# Designing an antibody against lysozyme

Target lysozyme: MDGNSVASGMTITAEKSSELLKEDLQWVEDAISSLVRVPLNQNQYDALCSLIFNIGKSAFAGSTVLRQLNLKNYQAAADAFLLWKKAGKDPDILLPRRRRERALFLS

Starting antibody Fv, numbered sequentially along each chain: VH: QVQLQQSGDDLVKPGASVKLSCKASGYTFTDDLIDWIKQRPGQGLEWIGRIIPKTGRVYYNEIFKGKATLTVDISSSTAYIQLSSLSSEDSAVYFCARFGAFITGMDYWGQGTSVTVSS VL: DIQMTQSPASLSASVGETVTITCRTSGDISNELAWYQQKQGKSPQLLVYNINNLADGVPSRFSGSGSVTQYTLKISSLQPEDFGNYYCQHDHKFRATFGGGTKVEIK

Structure prediction before any mutation:
């Protein structure tokens, strides 16, 4: 277990739920370990996991988030989460989620 | 200059195993990933798996589980593929390629190693 | 489970023509698509990554486009060195899959 809180609303057994989350997150964790070259605290790590799970490894690898993060510009990296706001034809549909992730990263 | 130098071609007997090597140079071996790809004569490319040298973790194409084993030796910057229980279907060229973590693509390829399973 | 179909399997074209190769996927791959060229008897070479980014040294007559389930490689003004085989490849959760390939032959 990585020490993170499990997402609220899970209703299956705790053991099965934990195994499913670990399998779903393994590639995200491997993306972080492969791409992030600077220290992260737990809140930063969790925020990145949420972002990467949503936008994918390739998008993260080319992102301003990662570029600023690897320069140790943590505030600029956090602000860059807000760039990932568009889905489909709606230019801002992901912005509320990005704001929550940014707040977590900075907390 | 990034280079991936693969081991020489092999002629092997059915049922045997073979271990192929891929020596990387010109970059920090643990910064990027290594993929292995199979190509039978006149056929397309078939992805075998990916190893993360930093952690040793491997992602396999399901059809190669039990057939291929991917490993690395960080101290020599070398990746390996072991192929077991060889049959004629295993006769192919085997490529290693660097999967660039930041560009997310196989940007440098070895020259390939031809494995021929004798009949 | 995401399936890929690359088309056409082969095409013939003259020097100076523009050709288009298509990959279709059964589901959204989060823009994790690359294109490779393989000349007879040689190793493959990366042309395009992340849908539309040219790899270093790749001429600007190559371009990639697409989204969601349909992706295209365009080769404008074919040159003699462009004849060979082309493969698309998606990368999803650290697992890759190649398309079936397209052979581009001189007419």
């Amino acid at each position: 277990m990585d020490g993170n809180s499990v997402a609220s609303g899970m209703t299956i057994t705790a053991e099965k739920s934990s195994e499913l989350l670990k399998e779903d997150l393994q590639w995200v964790e491997d993306a972080i370990s492969s791409l992030v070259r600077v220290p992260l605290n737990q809140n930063q790590y969790d925020a990145l996991c949420s972002l990467i799970f949503n936008i994918g490894k390739s998008a993260f690898a080319g992102s301003t988030v990662l570029r600023q993060l690897n320069l140790k510009n943590y505030q600029a990296a956090a602000d860059a989460f807000l760039l990932w706001k568009k889905a489909g034809k709606d230019p801002d549909i992901l912005l509320p989620r990005r704001r929550r992730e940014r707040a977590l990263f900075l907390s | 200059q990034v280079q991936l130098q693969q081991s020489g071609d092999d002629l092997v007997k059915p049922g045997a195993s073979v271990k192929l090597s891929c020596k990387a140079s010109g970059y920090t071996f643990t910064d990027d990933l290594i993929d292995w790809i199979k190509q039978r004569p006149g056929q397309g490319l078939e992805w075998i798996g990916r190893i993360i040298p930093k952690t040793g973790r491997v992602y396999y194409n399901e059809i190669f589980k039990g057939k291929a084993t991917l490993t690395v030796d960080i101290s020599s910057s070398t990746a390996y593929i072991q192929l077991s229980s060889l049959s004629s279907e295993d006769s192919a060229v085997y490529f290693c390629a660097r999967f660039g973590a930041f560009i997310t693509g196989m940007d440098y390829w070895g020259q390939g190693t031809s494995v021929t399973v004798s009949s | 489970d995401i399936q890929m179909t690359q088309s056409p399997a082969s095409l013939s074209a003259s020097v100076g023509e523009t050709v288009t190769i298509t990959c279709r996927t059964s589901g959204d791959i989060s823009n994790e698509l690359a294109w490779y060229q393989q000349k007879q008897g040689k190793s493959p070479q990366l042309l395009v990554y992340n849908i539309n980014n040219l790899a270093d040294g790749v001429p600007s007559r190559f371009s990639g486009s697409g989204s969601v389930t349909q992706y295209t490689l365009k080769i404008s003004s074919l040159q003699p060195e462009d004849f060979g085989n082309y493969y698309c490849q998606h990368d999803h959760k650290f697992r890759a899959t190649f398309g079936g390939g397209t052979k581009v032959e001189i007419k």

All structures and effects described here are model predictions, and none has been measured experimentally.

## Trial 1

Problem: What does heavy-chain I52F/Y59S/F102L, in CDR-H2 and CDR-H3, do to the starting design?

Solution: Predicted affinity barely moves, so the start remains the working design. Phe52 packs against target Asp30 as isoleucine did, but Ser59 loses tyrosine's hydrogen bond to it. Leu102 keeps target Leu35 while giving up Arg37 and Leu66. A new salt bridge from light-chain Glu32 to target Lys57 may compensate.

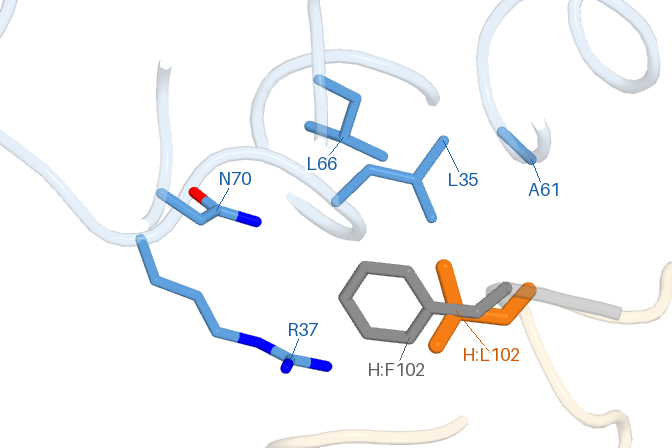
Heavy-chain F102L near target Leu35, Arg37 and Leu66, with the old side chain gray, the new one orange and the target blue. Each close-up shows one of several predicted models, with close polar atoms joined by dashes; a bond that most other predictions lack is treated as absent in the text.

## Trial 2

Problem: How does heavy-chain I52L/F102L fare with light-chain N50T?

Solution: The calculation shows no real preference, and the working design stays. Leu52 still rests on target Asp30, and Thr50, like asparagine, only grazes target Ser58. Leu102 again keeps just Leu35, which heavy-chain Ala101 now also meets. Positions 52 and 102 seem to accept other hydrophobic shapes.

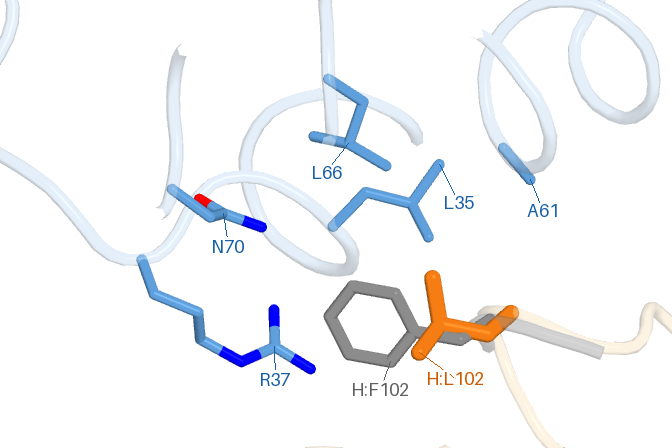
Heavy-chain F102L beside target Leu35, Arg37 and Leu66.

## Trial 3

Problem: What follows from heavy-chain L33H/A101P with light-chain K93R?

Solution: This variant is predicted to bind better and becomes the working design. In CDR-H1, His33 hydrogen-bonds to target Ser34, which leucine's nonpolar side chain could not do. In CDR-H3, Pro101 packs against target Ser34 and Leu35, which alanine only brushed. Arg93 lies on target Trp27 as lysine did. A closer fit around Ser34 plausibly helps, though no mutation is isolated.

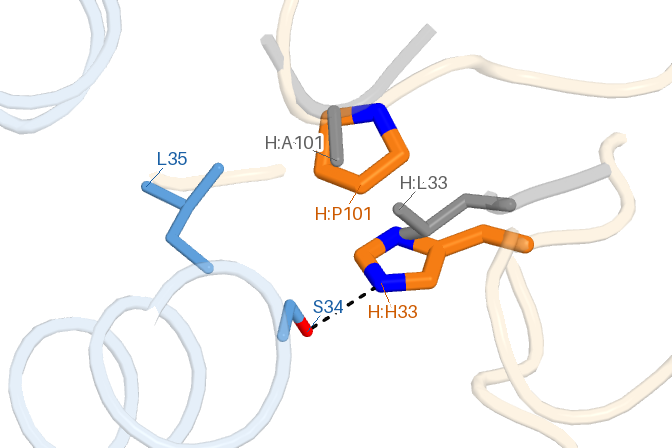
Heavy-chain L33H/A101P beside target Ser34 and Leu35.

## Trial 4

Problem: What happens with heavy-chain F102I/T104V and light-chain R93D?

Solution: Predicted affinity falls sharply, and the mutations are dropped. Ile102 loses phenylalanine's packing on target Leu35, Arg37 and Leu66. Val104, lacking threonine's hydroxyl, no longer rests on target Ser58. Asp93 still touches target Trp27, but an acid may suit that electron-rich ring less than arginine does.

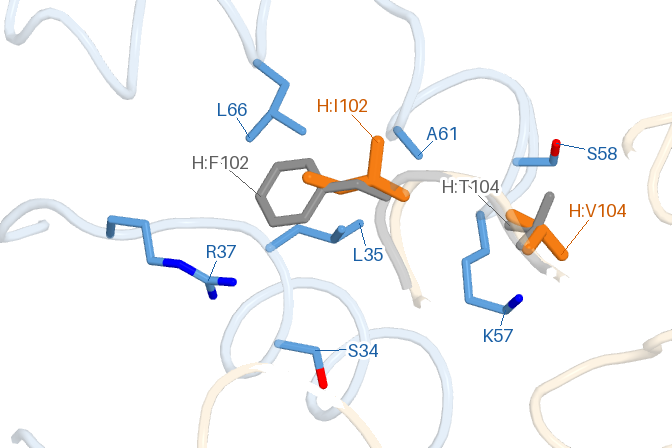
Heavy-chain F102I/T104V among target Leu35, Arg37, Lys57 and Ser58.

## Trial 5

Problem: What is the effect of heavy-chain V58I with light-chain S30K/H92F?

Solution: The result is expected to be a stronger binder and takes over as the working design. Where serine hardly reached the target, the longer Lys30 of CDR-L1 hydrogen-bonds to the backbone of target Asn54 and packs on Gly56. Light-chain Glu32 and Asp91 also gain backbone hydrogen bonds with target Lys57. Ile58 and Phe92 make no lasting target contact, though they may contribute indirectly.

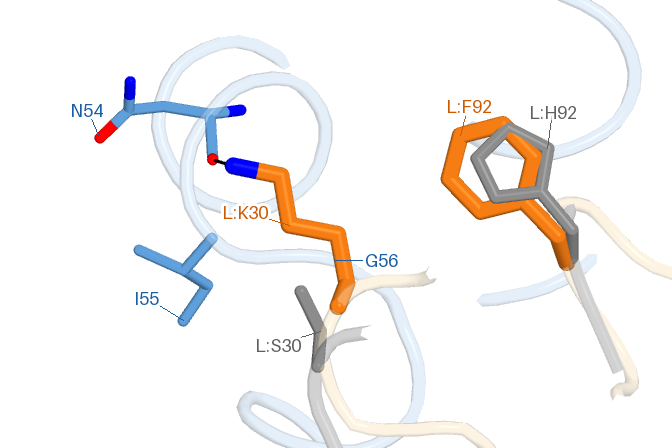
Light-chain S30K/H92F with target Asn54, Ile55 and Gly56.

## Trial 6

Problem: How does the design respond to heavy-chain R57L with light-chain R93E/F94V?

Solution: It is predicted to bind far worse, so the working design stands. Leu57 keeps target Gln26 but cannot replace arginine's salt bridges to Glu29 and Asp30. In CDR-L3, Glu93 stays on target Trp27, while the small Val94 loses phenylalanine's packing against Trp27, Asp30, Ala31 and Lys57. The pose shifts, perhaps because charge pairing and packing go together.

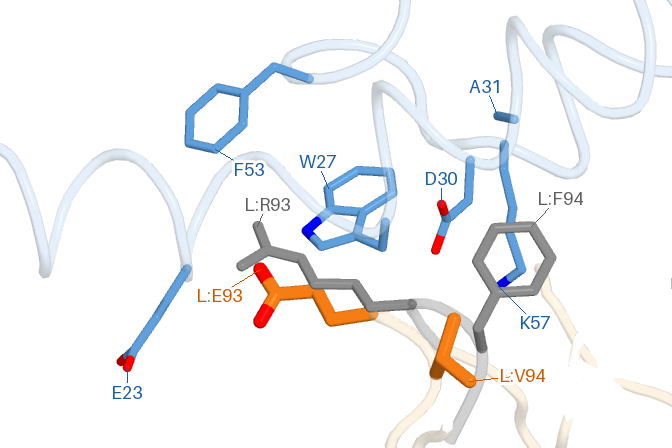
Light-chain R93E/F94V near target Trp27, Asp30, Ala31 and Lys57.

## Trial 7

Problem: What do heavy-chain D32F/M106L and light-chain I51V change?

Solution: Predicted binding is about the same, and they are not kept. These loop positions make no consistent target contact before or after, which probably explains their tolerance.

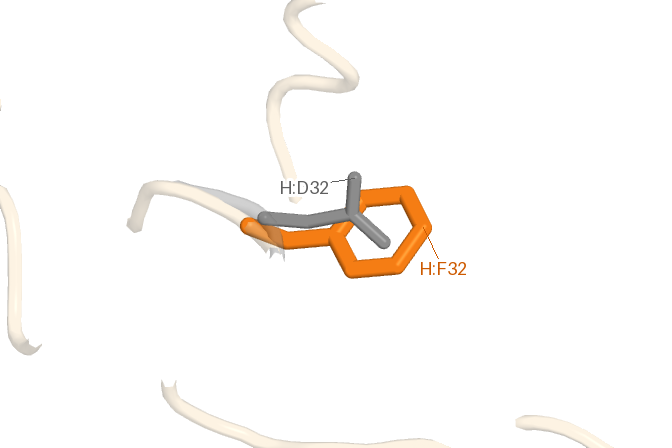
Heavy-chain D32F, with no target residue close enough to draw.

## Trial 8

Problem: Where does heavy-chain D31T/Y59L/F102H leave the design?

Solution: Expected affinity is essentially level, and the working design is retained. Thr31, like aspartate, skims target Ser34. Leu59 forfeits tyrosine's hydrogen bonds to target Asp30 and the Trp27 backbone, and His102 packs only on target Leu35. The contacts do not explain why these losses cost so little.

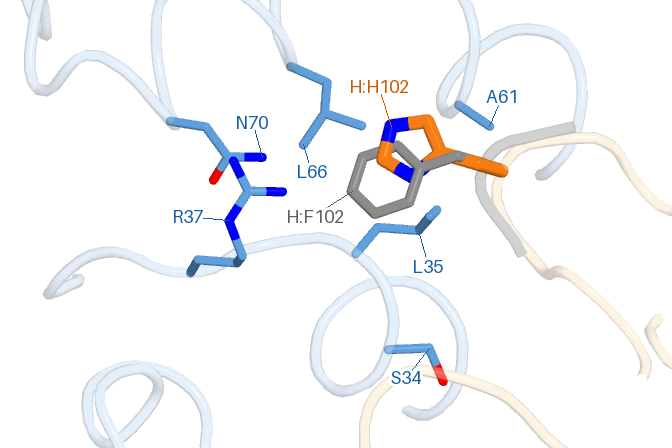
Heavy-chain F102H near target Leu35, Arg37 and Leu66.

## Trial 9

Problem: What comes of heavy-chain Y59E/T104K with light-chain R93G?

Solution: The calculation strongly disfavors this set, and it is discarded. Glu59 puts a negative charge beside target Asp30, and heavy-chain Arg57 loses its salt bridge to target Glu29. Lys104 gives up threonine's hydrogen bond to target Ser58, while Gly93 has no side chain to lay on Trp27. Since serine and leucine were tolerated at 59, any harm there probably comes from repulsion.

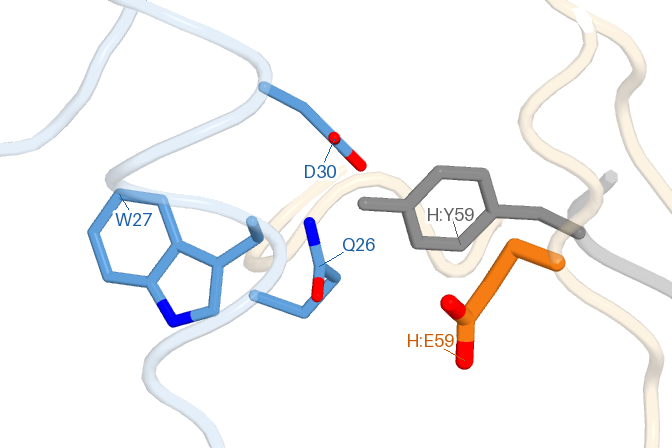
Heavy-chain Y59E near target Gln26, Trp27 and Asp30.

## Trial 10

Problem: How does heavy-chain T55L/Y59M with light-chain F94I compare?

Solution: It is expected to be a weaker binder and is set aside. Leu55 gains packing on target Ser33, but Met59 loses tyrosine's contacts. Ile94 holds target Trp27 without reaching Asp30, Ala31 or Lys57. Given the earlier tolerance at 59, the missing ring at 94 is the likelier cause.

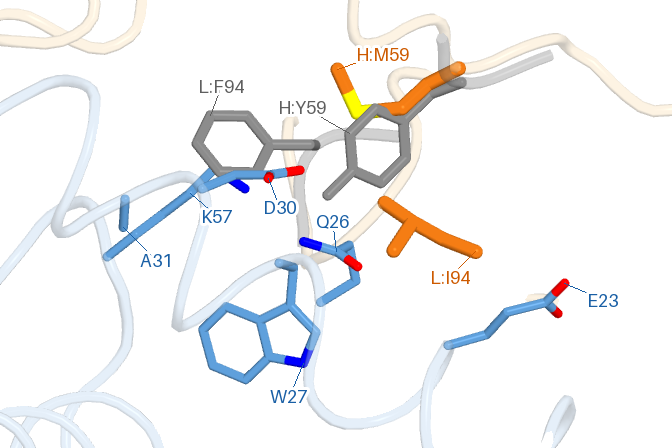
Light-chain F94I and heavy-chain Y59M around target Trp27, Asp30, Ala31 and Lys57.

## Trial 11

Problem: What does heavy-chain K54N/Y59L do alongside light-chain E32H?

Solution: These mutations are predicted to impair binding greatly and are not adopted. The variant cannot be placed reliably, so its contacts are unknown. Previously, Lys54 hydrogen-bonded to the backbone of target Ser33, while Glu32 formed a salt bridge with target Lys57 and hydrogen bonds to the Lys57 and Ser58 backbone. Y59L was tolerated in trial 8, so suspicion falls on the other mutations, especially the lost acid.

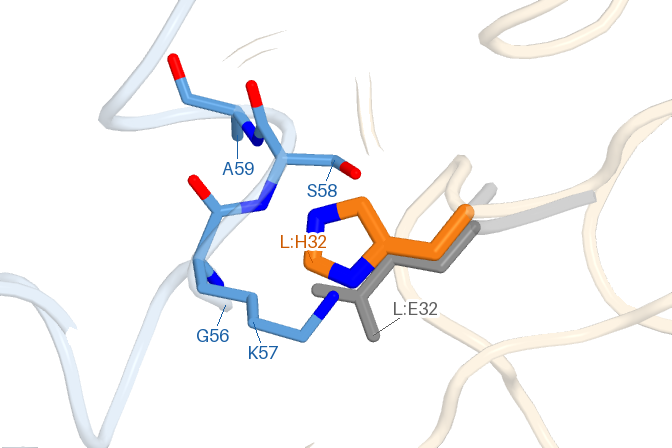
Light-chain E32H, laid onto the working design's pose, near target Lys57 and Ser58.

## Trial 12

Problem: What is the result of light-chain D91E/R93L/F94N, all in CDR-L3?

Solution: Predicted affinity falls, and the working design is unchanged. The longer Glu91 keeps the salt bridge to target Lys57 but loses the backbone hydrogen bond, and light-chain Glu32 loses its own bridge. Leu93 and Asn94 both touch target Trp27. Asn94 also hydrogen-bonds to Lys57, yet leaves target Asp30 and Ala31 uncovered, suggesting that a polar contact cannot replace broad packing here.

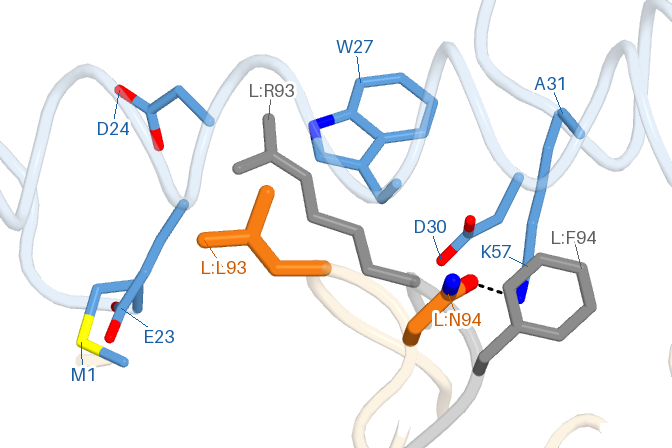
Light-chain R93L/F94N near target Trp27, Asp30, Ala31 and Lys57.

## Trial 13

Problem: What happens when heavy-chain R57G/F102L joins light-chain K30G?

Solution: The variant is predicted to bind much worse and is passed over. Gly57 loses the salt bridges to target Glu29 and Asp30, and Gly30 loses hold of target Asn54 and Gly56. Leu102 keeps only target Leu35, as in trials 1 and 2, where it was tolerated. The glycines are therefore the likelier cause.

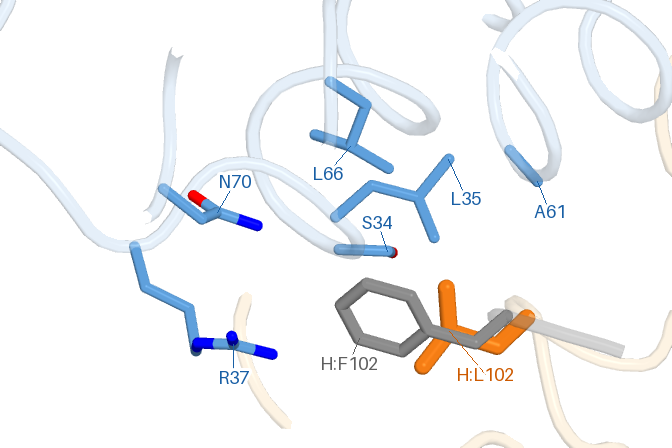
Heavy-chain F102L with target Leu35, Arg37 and Leu66.

## Trial 14

Problem: How do heavy-chain F99I/T104L and light-chain D91W affect binding?

Solution: Expected affinity drops steeply, so none is carried forward. Trp91 loses aspartate's salt bridge and hydrogen bond to target Lys57, and light-chain Glu32's bridge goes too. Leu104 packs on target Ser58 but has no hydroxyl to bond with it. Ile99 gives up only a glancing contact with Lys57. Removing this lysine's acidic partners probably matters.

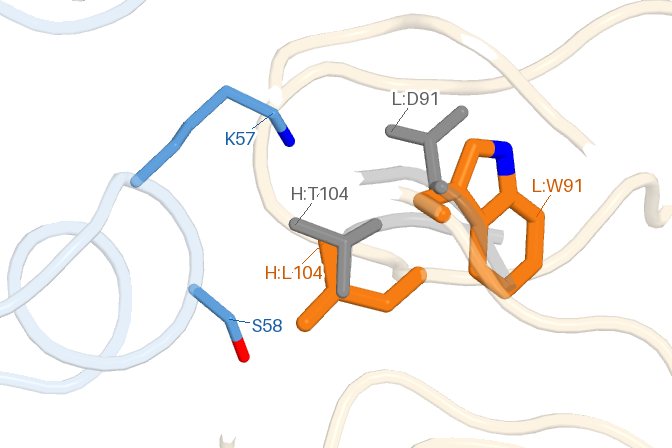
Heavy-chain T104L and light-chain D91W beside target Lys57 and Ser58.

## Trial 15

Problem: What does heavy-chain G105A/M106L with light-chain K30R bring?

Solution: Predicted binding hardly changes, and the working design remains. Heavy-chain positions 105 and 106 still make no stable target contact. Arg30 loses the packing on target Gly56 but preserves the hydrogen bond to the Asn54 backbone, so either long, basic side chain seems to serve.

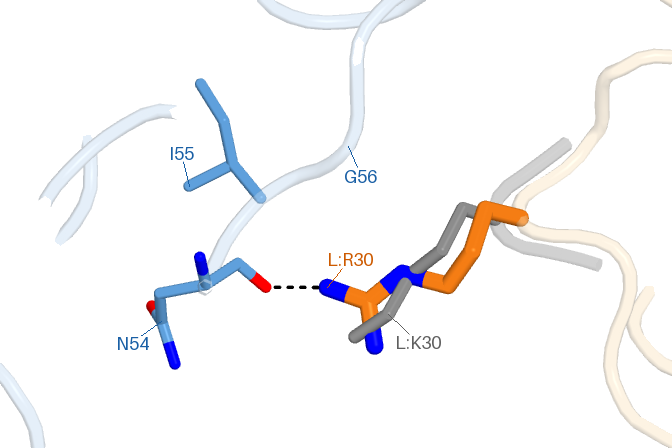
Light-chain K30R near target Asn54, Ile55 and Gly56.

## The final design

The best design comes from trial 5 and is predicted to bind better than the start, in a confidently modelled pose. It carries heavy-chain L33H/V58I/A101P and light-chain S30K/H92F/K93R.

Final sequence: VH: QVQLQQSGDDLVKPGASVKLSCKASGYTFTDDHIDWIKQRPGQGLEWIGRIIPKTGRIYYNEIFKGKATLTVDISSSTAYIQLSSLSSEDSAVYFCARFGPFITGMDYWGQGTSVTVSS VL: DIQMTQSPASLSASVGETVTITCRTSGDIKNELAWYQQKQGKSPQLLVYNINNLADGVPSRFSGSGSVTQYTLKISSLQPEDFGNYYCQHDFRFRATFGGGTKVEIK

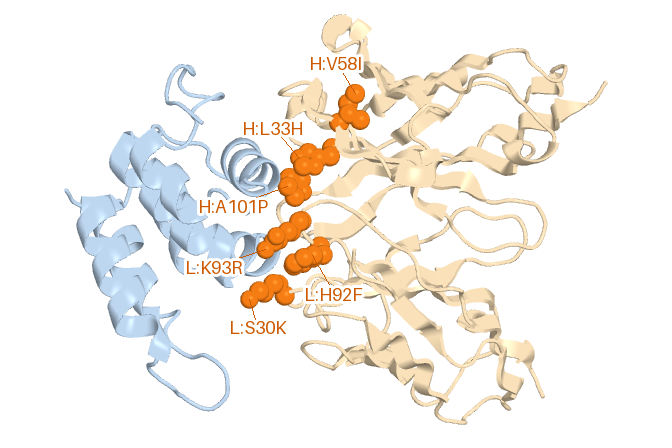
The final complex, with the target pale blue, the binder pale orange and side chains that differ from the start as orange spheres.

## What this target wants

Because mutations came in groups, each position's role is inferred. The predictions favor matched charges: heavy-chain Arg57 against target Glu29 and Asp30, and light-chain Glu32 and Asp91 around target Lys57. Near target Trp27, they favor an aromatic ring at light-chain 94 and a basic side chain at 93.

They also favor heavy-chain His33 and Pro101 at target Ser34 and Leu35, a small hydroxyl side chain at heavy-chain 104 for target Ser58, and lysine or arginine at light-chain 30 for the target Asn54 backbone. Heavy-chain 52, 59 and 102 allow more variety.

The calculations disfavor sets that put an acid at heavy-chain 59 or light-chain 93, shrink light-chain Phe94, replace heavy-chain Arg57 or Thr104, or strip target Lys57 of its acidic partners.